# Designing a nanobody against a DUF4936 protein

A proline in a loop, flanked by leucine and glutamine, marks the site studied here on a DUF4936 domain-containing protein from Burkholderiales. The helices beside it present small alanines, several acidic side chains and an arginine.

The target sequence: MSDDFAALTATLPRSLFVYYRVPLAHQAAAREAINEIQQRLHEEHPGLTTRLMQRADTLEGSPEATWMEVYEHPNGVNAACEARLRDLADALPQGLIGARHVETFCPMASGL

The starting binder, a nanobody (VHH): EVQLVESGGGLVQAGGSLRLSCVASGISLSGRNLAWYRQPPGNERDWVATIMGTLLLYADSVKGRFTVSRDNAKNTLYLQMNSLEPEDTATYYCWDNALKIWGQGTLVTVSS

Folding the sequences together gives this model.
Amino acid sequence: MSDDFAALTATLPRSLFVYYRVPLAHQAAAREAINEIQQRLHEEHPGLTTRLMQRADTLEGSPEATWMEVYEHPNGVNAACEARLRDLADALPQGLIGARHVETFCPMASGL
Amino acid sequence: EVQLVESGGGLVQAGGSLRLSCVASGISLSGRNLAWYRQPPGNERDWVATIMGTLLLYADSVKGRFTVSRDNAKNTLYLQMNSLEPEDTATYYCWDNALKIWGQGTLVTVSS
Repeated sequence: MSDDFAALTATLPRSLFVYYRVPLAHQAAAREAINEIQQRLHEEHPGLTTRLMQRADTLEGSPEATWMEVYEHPNGVNAACEARLRDLADALPQGLIGARHVETFCPMASGL
Repeated sequence: EVQLVESGGGLVQAGGSLRLSCVASGISLSGRNLAWYRQPPGNERDWVATIMGTLLLYADSVKGRFTVSRDNAKNTLYLQMNSLEPEDTATYYCWDNALKIWGQGTLVTVSS
């Protein structure tokens, strides 16, 4: 049973973590834009959980904040949801936020 | 062929108002994500305002003074600029996000 790690990993519910810098001058507009994206995803993907967080240990006097978007679903974030998020994010104005970095995580396998 | 053509720029005194237009040909602006950017003399191009569906977004420096709007019947994107300041002096550009195209720009000069 342990020899099927690839199939097991492929079925584990994955979550998306998306982070980027936001110029302080754009934070209100960026918040409105990300809230709209997340609201549309909620409507299109029942059961999706979303969060918007900011880096707690930002250096004093920094001209930018660092934000993290978190996307989770009990059955995992599927490819359609991820593609939709990419399409919506591609519509954001150039320079509203910094480059988006996307990382995917799944739960650690149990039995250790 | 798709083109965006800005107009309405000129010389205006501080505190004045100006309305910029961006007329599109070869494509309907209805439902599209569109933006205004500006390039001050000797500086880089900065985001000003975006229309994205029903969402209107503004850079902090112009919020409350500028209004972006779209007239689908005239296939035109507008930027109404009120309470103009000398720091608003720039060449203003229209941007279509999906096609990644700019207009030619229209110069706004705000004198003190």

All structures and effects described here come from a structural model and remain unverified predictions. Numbering runs sequentially along each chain and follows no antibody scheme.

At the start, the binder's W47 and T50 rest on that proline, target P93. Binder M52, L55 and L57 in CDR2 lie against the helices, and N97 in CDR3 meets target D90 and A91. Each mutant carries substitutions in the binder and is compared with the reference, the best design so far.

1. What comes of T to I at position 50, which touches target P93, and L to E at position 55, which lies against target E32 and E36? The pair is expected to reduce affinity sharply. No reliable pose emerges, but a glutamate would plausibly be repelled by those two acids.

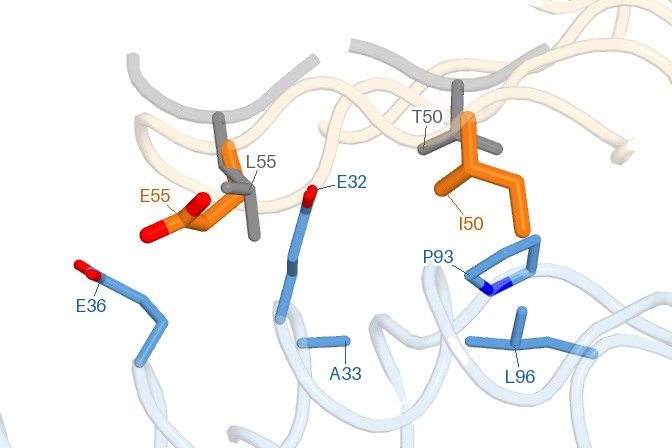
Substitutions at positions 50 and 55 near target E32, E36 and P93, with old side chains gray, new ones orange and target residues blue. Only one of the repeated predictions is pictured each time, with dashes for its possible hydrogen bonds; the discussion ignores those that don't recur across predictions.

2. How about L to K at position 56, which grazes target E32, and N to Q at position 97, which hydrogen-bonds to the backbone of target D90 and touches A91? This mutant comes out behind in the prediction. Its placement is uncertain, though glutamine's extra carbon may push the amide out of bonding position.

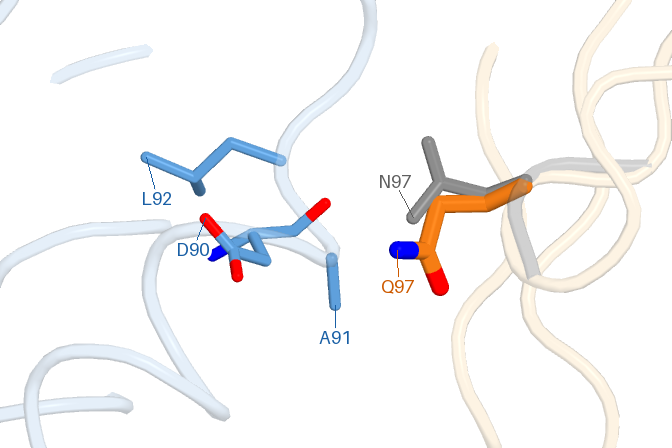
N to Q at position 97, overlaid on the reference pose near target D90 and A91.

3. What follows from L to F at position 56, at the edge of target E32, and L to G at position 57, which covers target A29 and E32? The change is expected to hurt badly. The model settles on no pose, perhaps because glycine leaves that stretch of helix uncovered.

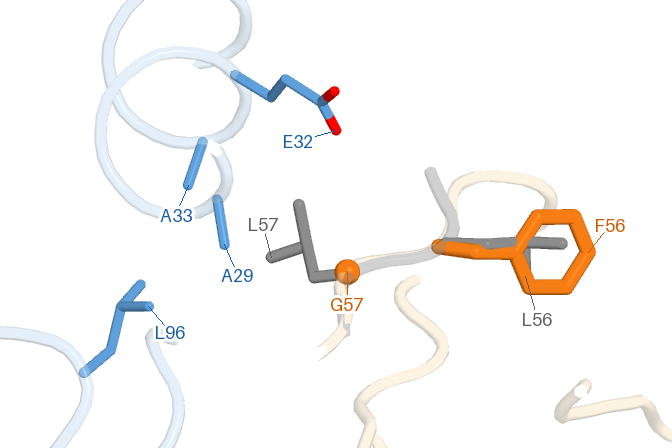
Substitutions at positions 56 and 57, overlaid near target A29, E32 and L96.

4. What if L to R at position 55, against target E32 and E36, joins N to Q at position 97, against target D90 and A91? Predicted affinity falls steeply, with no dependable pose. Arginine should suit the nearby acids, so charge alone does not explain the loss.

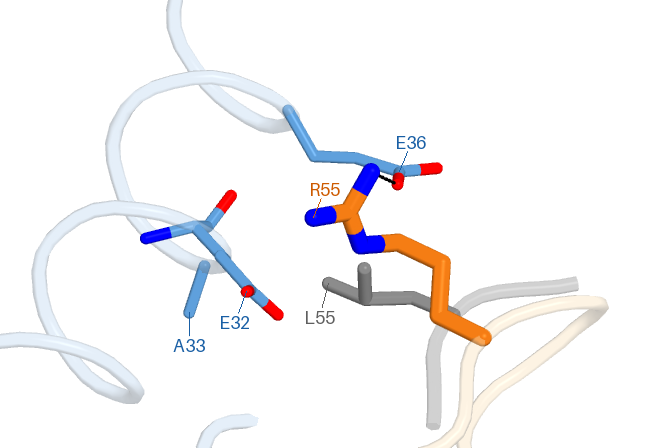
L to R at position 55 beside target E32, A33 and E36.

5. How does the binder take T to I at position 50, L to H at position 55 and Y to L at position 58? The first sits on target P93, the second on E32 and E36, and the third brushes A29. The mutant comes out far behind in the prediction. It cannot be placed reliably, and the three effects cannot be separated.

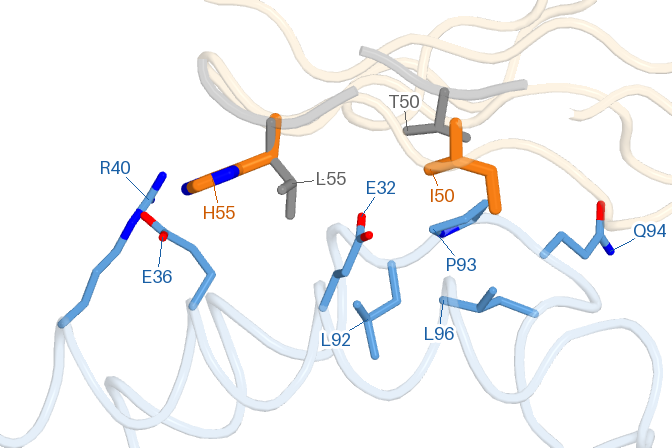
Substitutions at positions 50 and 55, overlaid near target E32, E36 and P93.

6. What about Y to L at position 58, which brushes target A29, and N to F at position 97, which bonds to the backbone of target D90? Together they are expected to reduce affinity. The new contacts are unknown, but phenylalanine's side chain cannot replace an amide's hydrogen bond, which may matter.

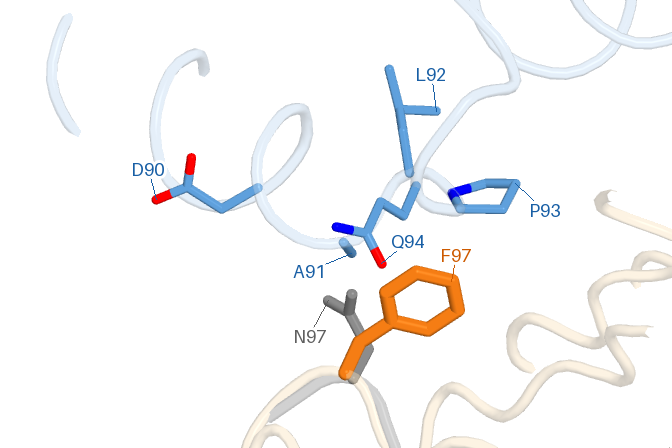
N to F at position 97, overlaid near target D90, A91 and P93.

7. What happens with T to V at position 50, on target P93, and Y to V at position 58, just reaching target A29? The pair is expected to enhance affinity and becomes the reference. V50 stays on P93, while V58 makes no lasting contact. Binder M52 gains target I37 and L92, and binder N97 gains a hydrogen bond to D90. Binder Y37 loses its bond to the target's Q94 backbone, and W47 leaves target A29. Valine has threonine's shape without the hydroxyl and may suit the nonpolar proline ring better, though neither substitution is tested alone.

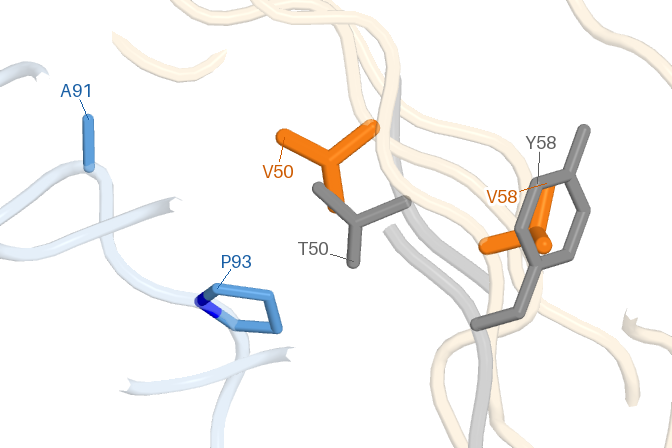
Substitutions at positions 50 and 58 with target A91 and P93.

8. How does this reference respond to G to R at position 53, which skims target E36 and R40, and N to M at position 97, which bonds to target D90? A large loss of affinity is predicted. No trustworthy pose results, and losing the amide that meets D90 is one possible cause.

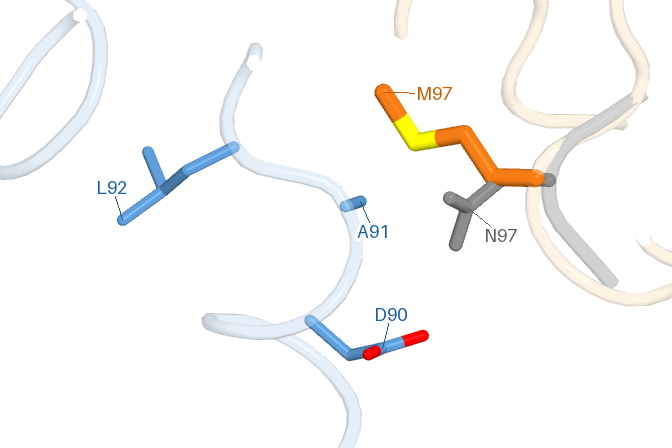
N to M at position 97, overlaid near target D90, A91 and L92.

9. What if G to R at position 53 and N to M at position 97 are joined by L to R at position 55, which covers target E32, A33 and E36? The trio is expected to hurt greatly. Its pose is unresolved, and the second arginine apparently cannot offset whatever the other two substitutions cost.

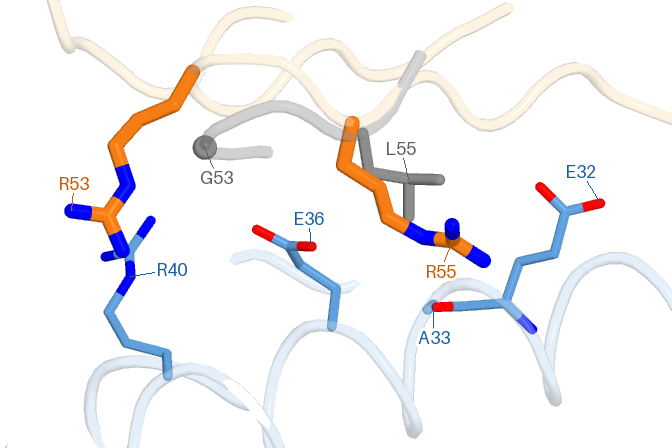
Substitutions at positions 53 and 55, overlaid near target E32, E36 and R40.

10. What results from L to Y at position 55, on target E32, A33 and E36, and L to H at position 57, on target A29? The prediction puts this mutant far behind, without a clear pose. Rigid, more polar rings may fit over the alanines less well than leucines do.

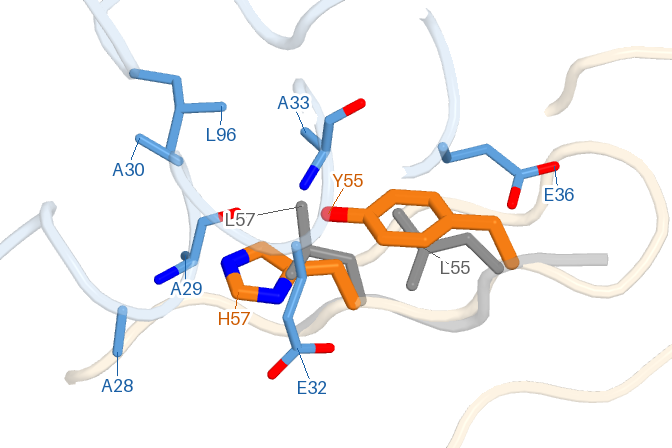
Substitutions at positions 55 and 57, overlaid near target A29, A33 and E36.

11. How about M to L at position 52, among target I37, A91 and L92, and N to L at position 97, bonded to target D90? Affinity is expected to drop markedly. The model offers no firm placement, but leucine lacks both methionine's reach and asparagine's polar tip, and either could matter.

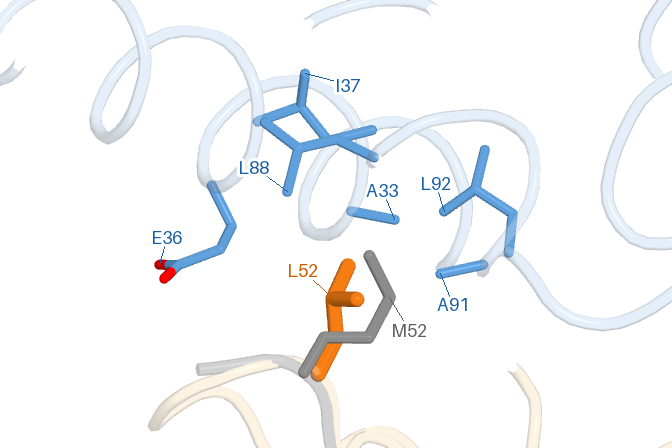
M to L at position 52 among target I37, A91 and L92.

12. What is the effect of T to D at position 54, which grazes target E36, and N to Q at position 97, which meets target D90 and A91? It is expected to hurt severely. With the pose in doubt, repulsion from E36 and an overlong amide are only possible explanations.

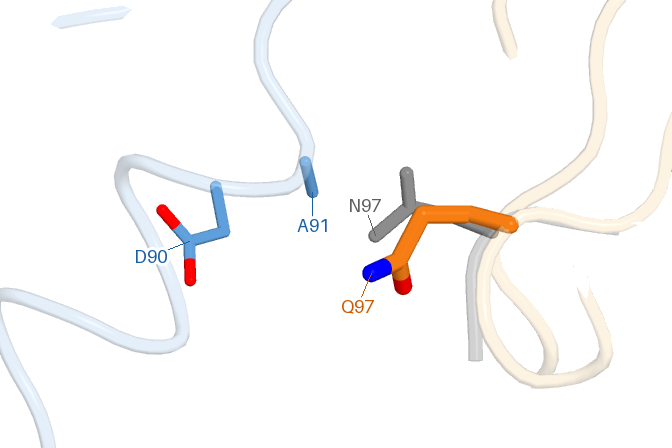
N to Q at position 97 beside target D90 and A91.

13. What comes of M to R at position 52, on target I37, A91 and L92, and L to K at position 55, on target E32, A33 and E36? The mutant trails far behind in the prediction. No convincing complex forms, possibly because a charge at position 52 is costly among nonpolar neighbors.

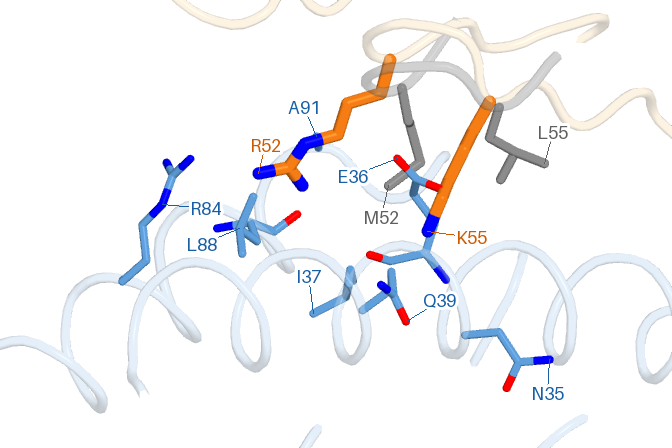
Substitutions at positions 52 and 55, overlaid near target E36, I37 and A91.

14. And M to W at position 52, in that same nonpolar patch, with N to D at position 97, bonded to target D90? These are expected to reduce affinity greatly. The geometry is uncertain, but tryptophan may be too bulky, and aspartate would face another acid.

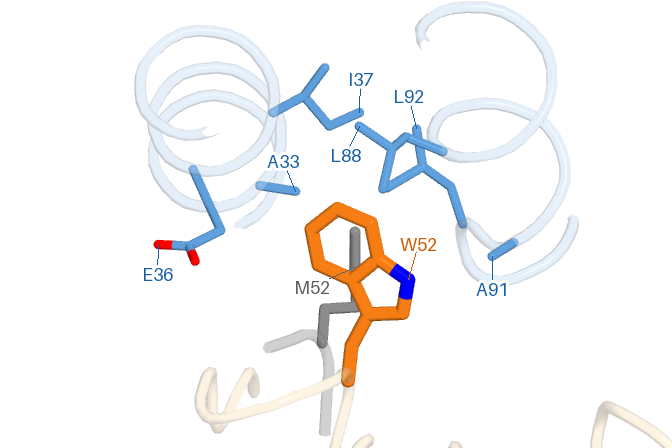
M to W at position 52 among target I37, L88 and L92.

15. What follows from N to G at position 33, which touches target A91, and N to D at position 97, the partner of target D90? Computed affinity is much lower, and no pose is secure. Glycine may give up the A91 contact while aspartate repels D90.

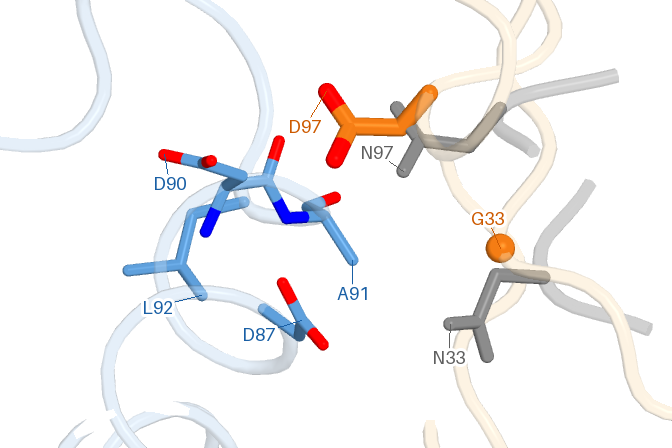
Substitutions at positions 33 and 97 near target D87, D90 and A91.

16. How does the binder fare with N to H at position 33, V to I at position 50 and K to R at position 100? The first touches target A91, the second touches P93, and the third forms a salt bridge with D90. The mutant comes out far behind in the prediction. There are no dependable contacts to explain this, although all three side chains grow and may crowd the interface.

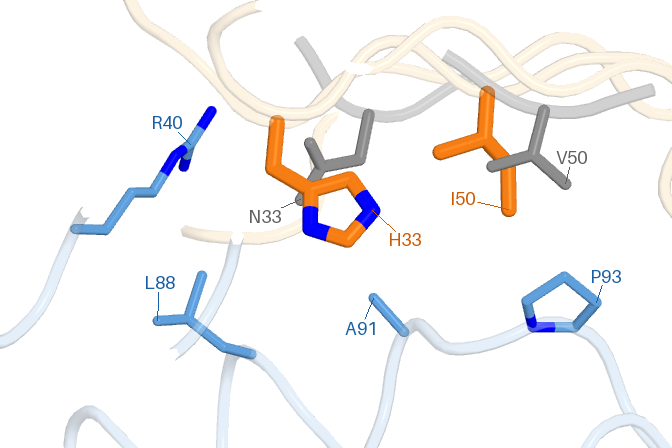
Substitutions at positions 33 and 50 near target R40, A91 and P93.

17. What about G to S at position 53, L to Y at position 55 and L to N at position 57? The glycine skims target E36 and R40, and the leucines cover target A29, E32, A33 and E36. The combination is expected to hurt substantially. Its pose is undetermined, but as in mutant 10, removing both leucines probably costs nonpolar packing.

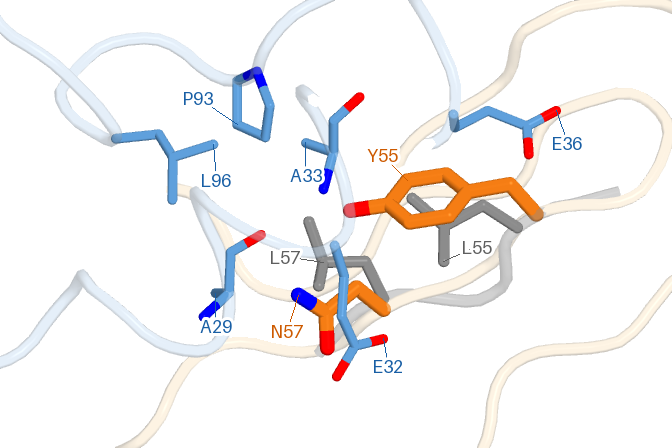
Substitutions at positions 55 and 57, overlaid near target A29, E32 and E36.

18. What happens with N to D at position 33, on target A91, and L to R at position 55, on target E32, A33 and E36? This mutant comes out ahead in the prediction and becomes the reference. D33 forms a salt bridge with target R40. R55 bridges to target E32 and E36, touches N35 and hydrogen-bonds to Q39. Binder M52 trades target I37 and A91 for A33 and E36, binder L57 gains A33, and binder N97 loses its bond to D90. Matching charges probably help. Since R55 also appears in mutants 4 and 9, its value may depend on having D33 or keeping N97.

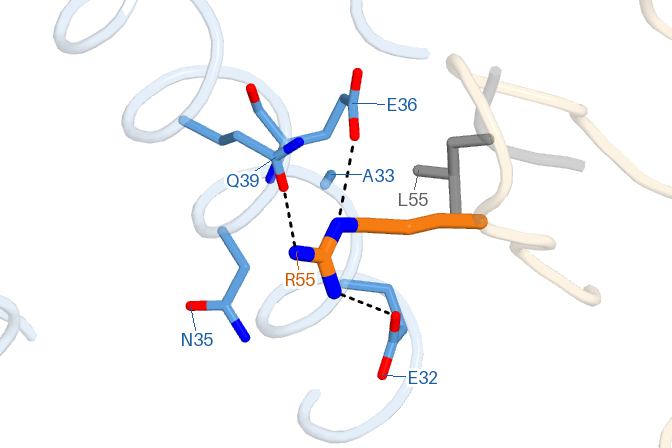
L to R at position 55 with target E32, N35, E36 and Q39.

19. What results from G to R at position 53, R to L at position 55 and L to R at position 56? The glycine skims target E36 and R40, the arginine pairs with E32 and E36, and the leucine grazes E32. The set is expected to help, and it is kept. The pose shifts, and R53 forms a salt bridge with target E43 while lying against R40 despite their like charges. L55 covers target E32 and A33, and the backbones of R53 and L55 both hydrogen-bond to E36. R56 has no steady partner. Binder W47 gains a bond to the target's Q94 backbone but leaves L96, binder M52 leaves target A33 and E36, and binder D33 reaches target A91 while nearing the like-charged E36. The new polar bonds plausibly outweigh the losses, though no single substitution can take the credit.

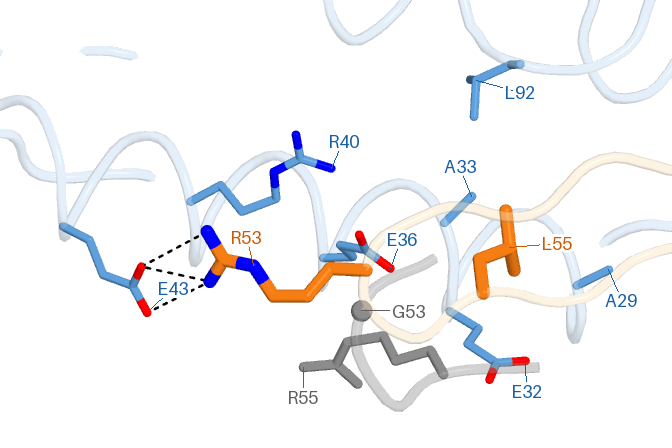
Substitutions at positions 53 and 55 with target E32, E36, R40 and E43.

Mutant 19 is the best design overall, with a confidently modelled interface, and it comes out far ahead of the start in the prediction. It differs from the start by D33, V50, R53, R56 and V58, with leucine restored at position 55.

Its sequence: EVQLVESGGGLVQAGGSLRLSCVASGISLSGRDLAWYRQPPGNERDWVAVIMRTLRLVADSVKGRFTVSRDNAKNTLYLQMNSLEPEDTATYYCWDNALKIWGQGTLVTVSS

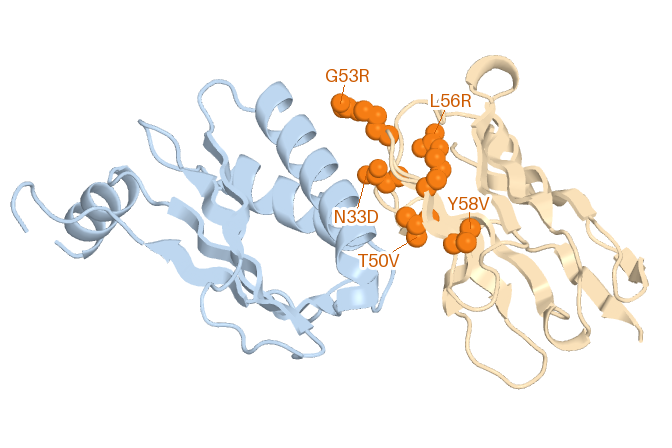
The whole final complex, with the target pale blue, the binder pale orange and side chains that differ from the start as orange spheres.

So what does this target want from a binder? The predictions favor a nonpolar center: binder W47 and V50 on target P93, binder L57 across target A29, P93 and L96, and binder L55 on target E32 and A33. Arginine can also serve at position 55 in some combinations.

Around that center, they favor matched charges, with binder D33 facing target R40, binder R53 facing E43 and binder K100 facing D90. Binder positions 53 to 55 offer backbone hydrogen bonds to target E36, aided by the hydroxyl of T54. Position 97 seems to need a short, neutral amide, and its asparagine ends up touching target A91 and bonding to the backbone of D87.

The predictions disfavor every mutant that replaces binder M52, L57 or N97, puts isoleucine at position 50, or puts an acid at position 54 or 55. Lysine and aromatic rings at position 55 fare no better. Because substitutions always come in groups, these are cautions drawn from combinations, and none is established for a single residue.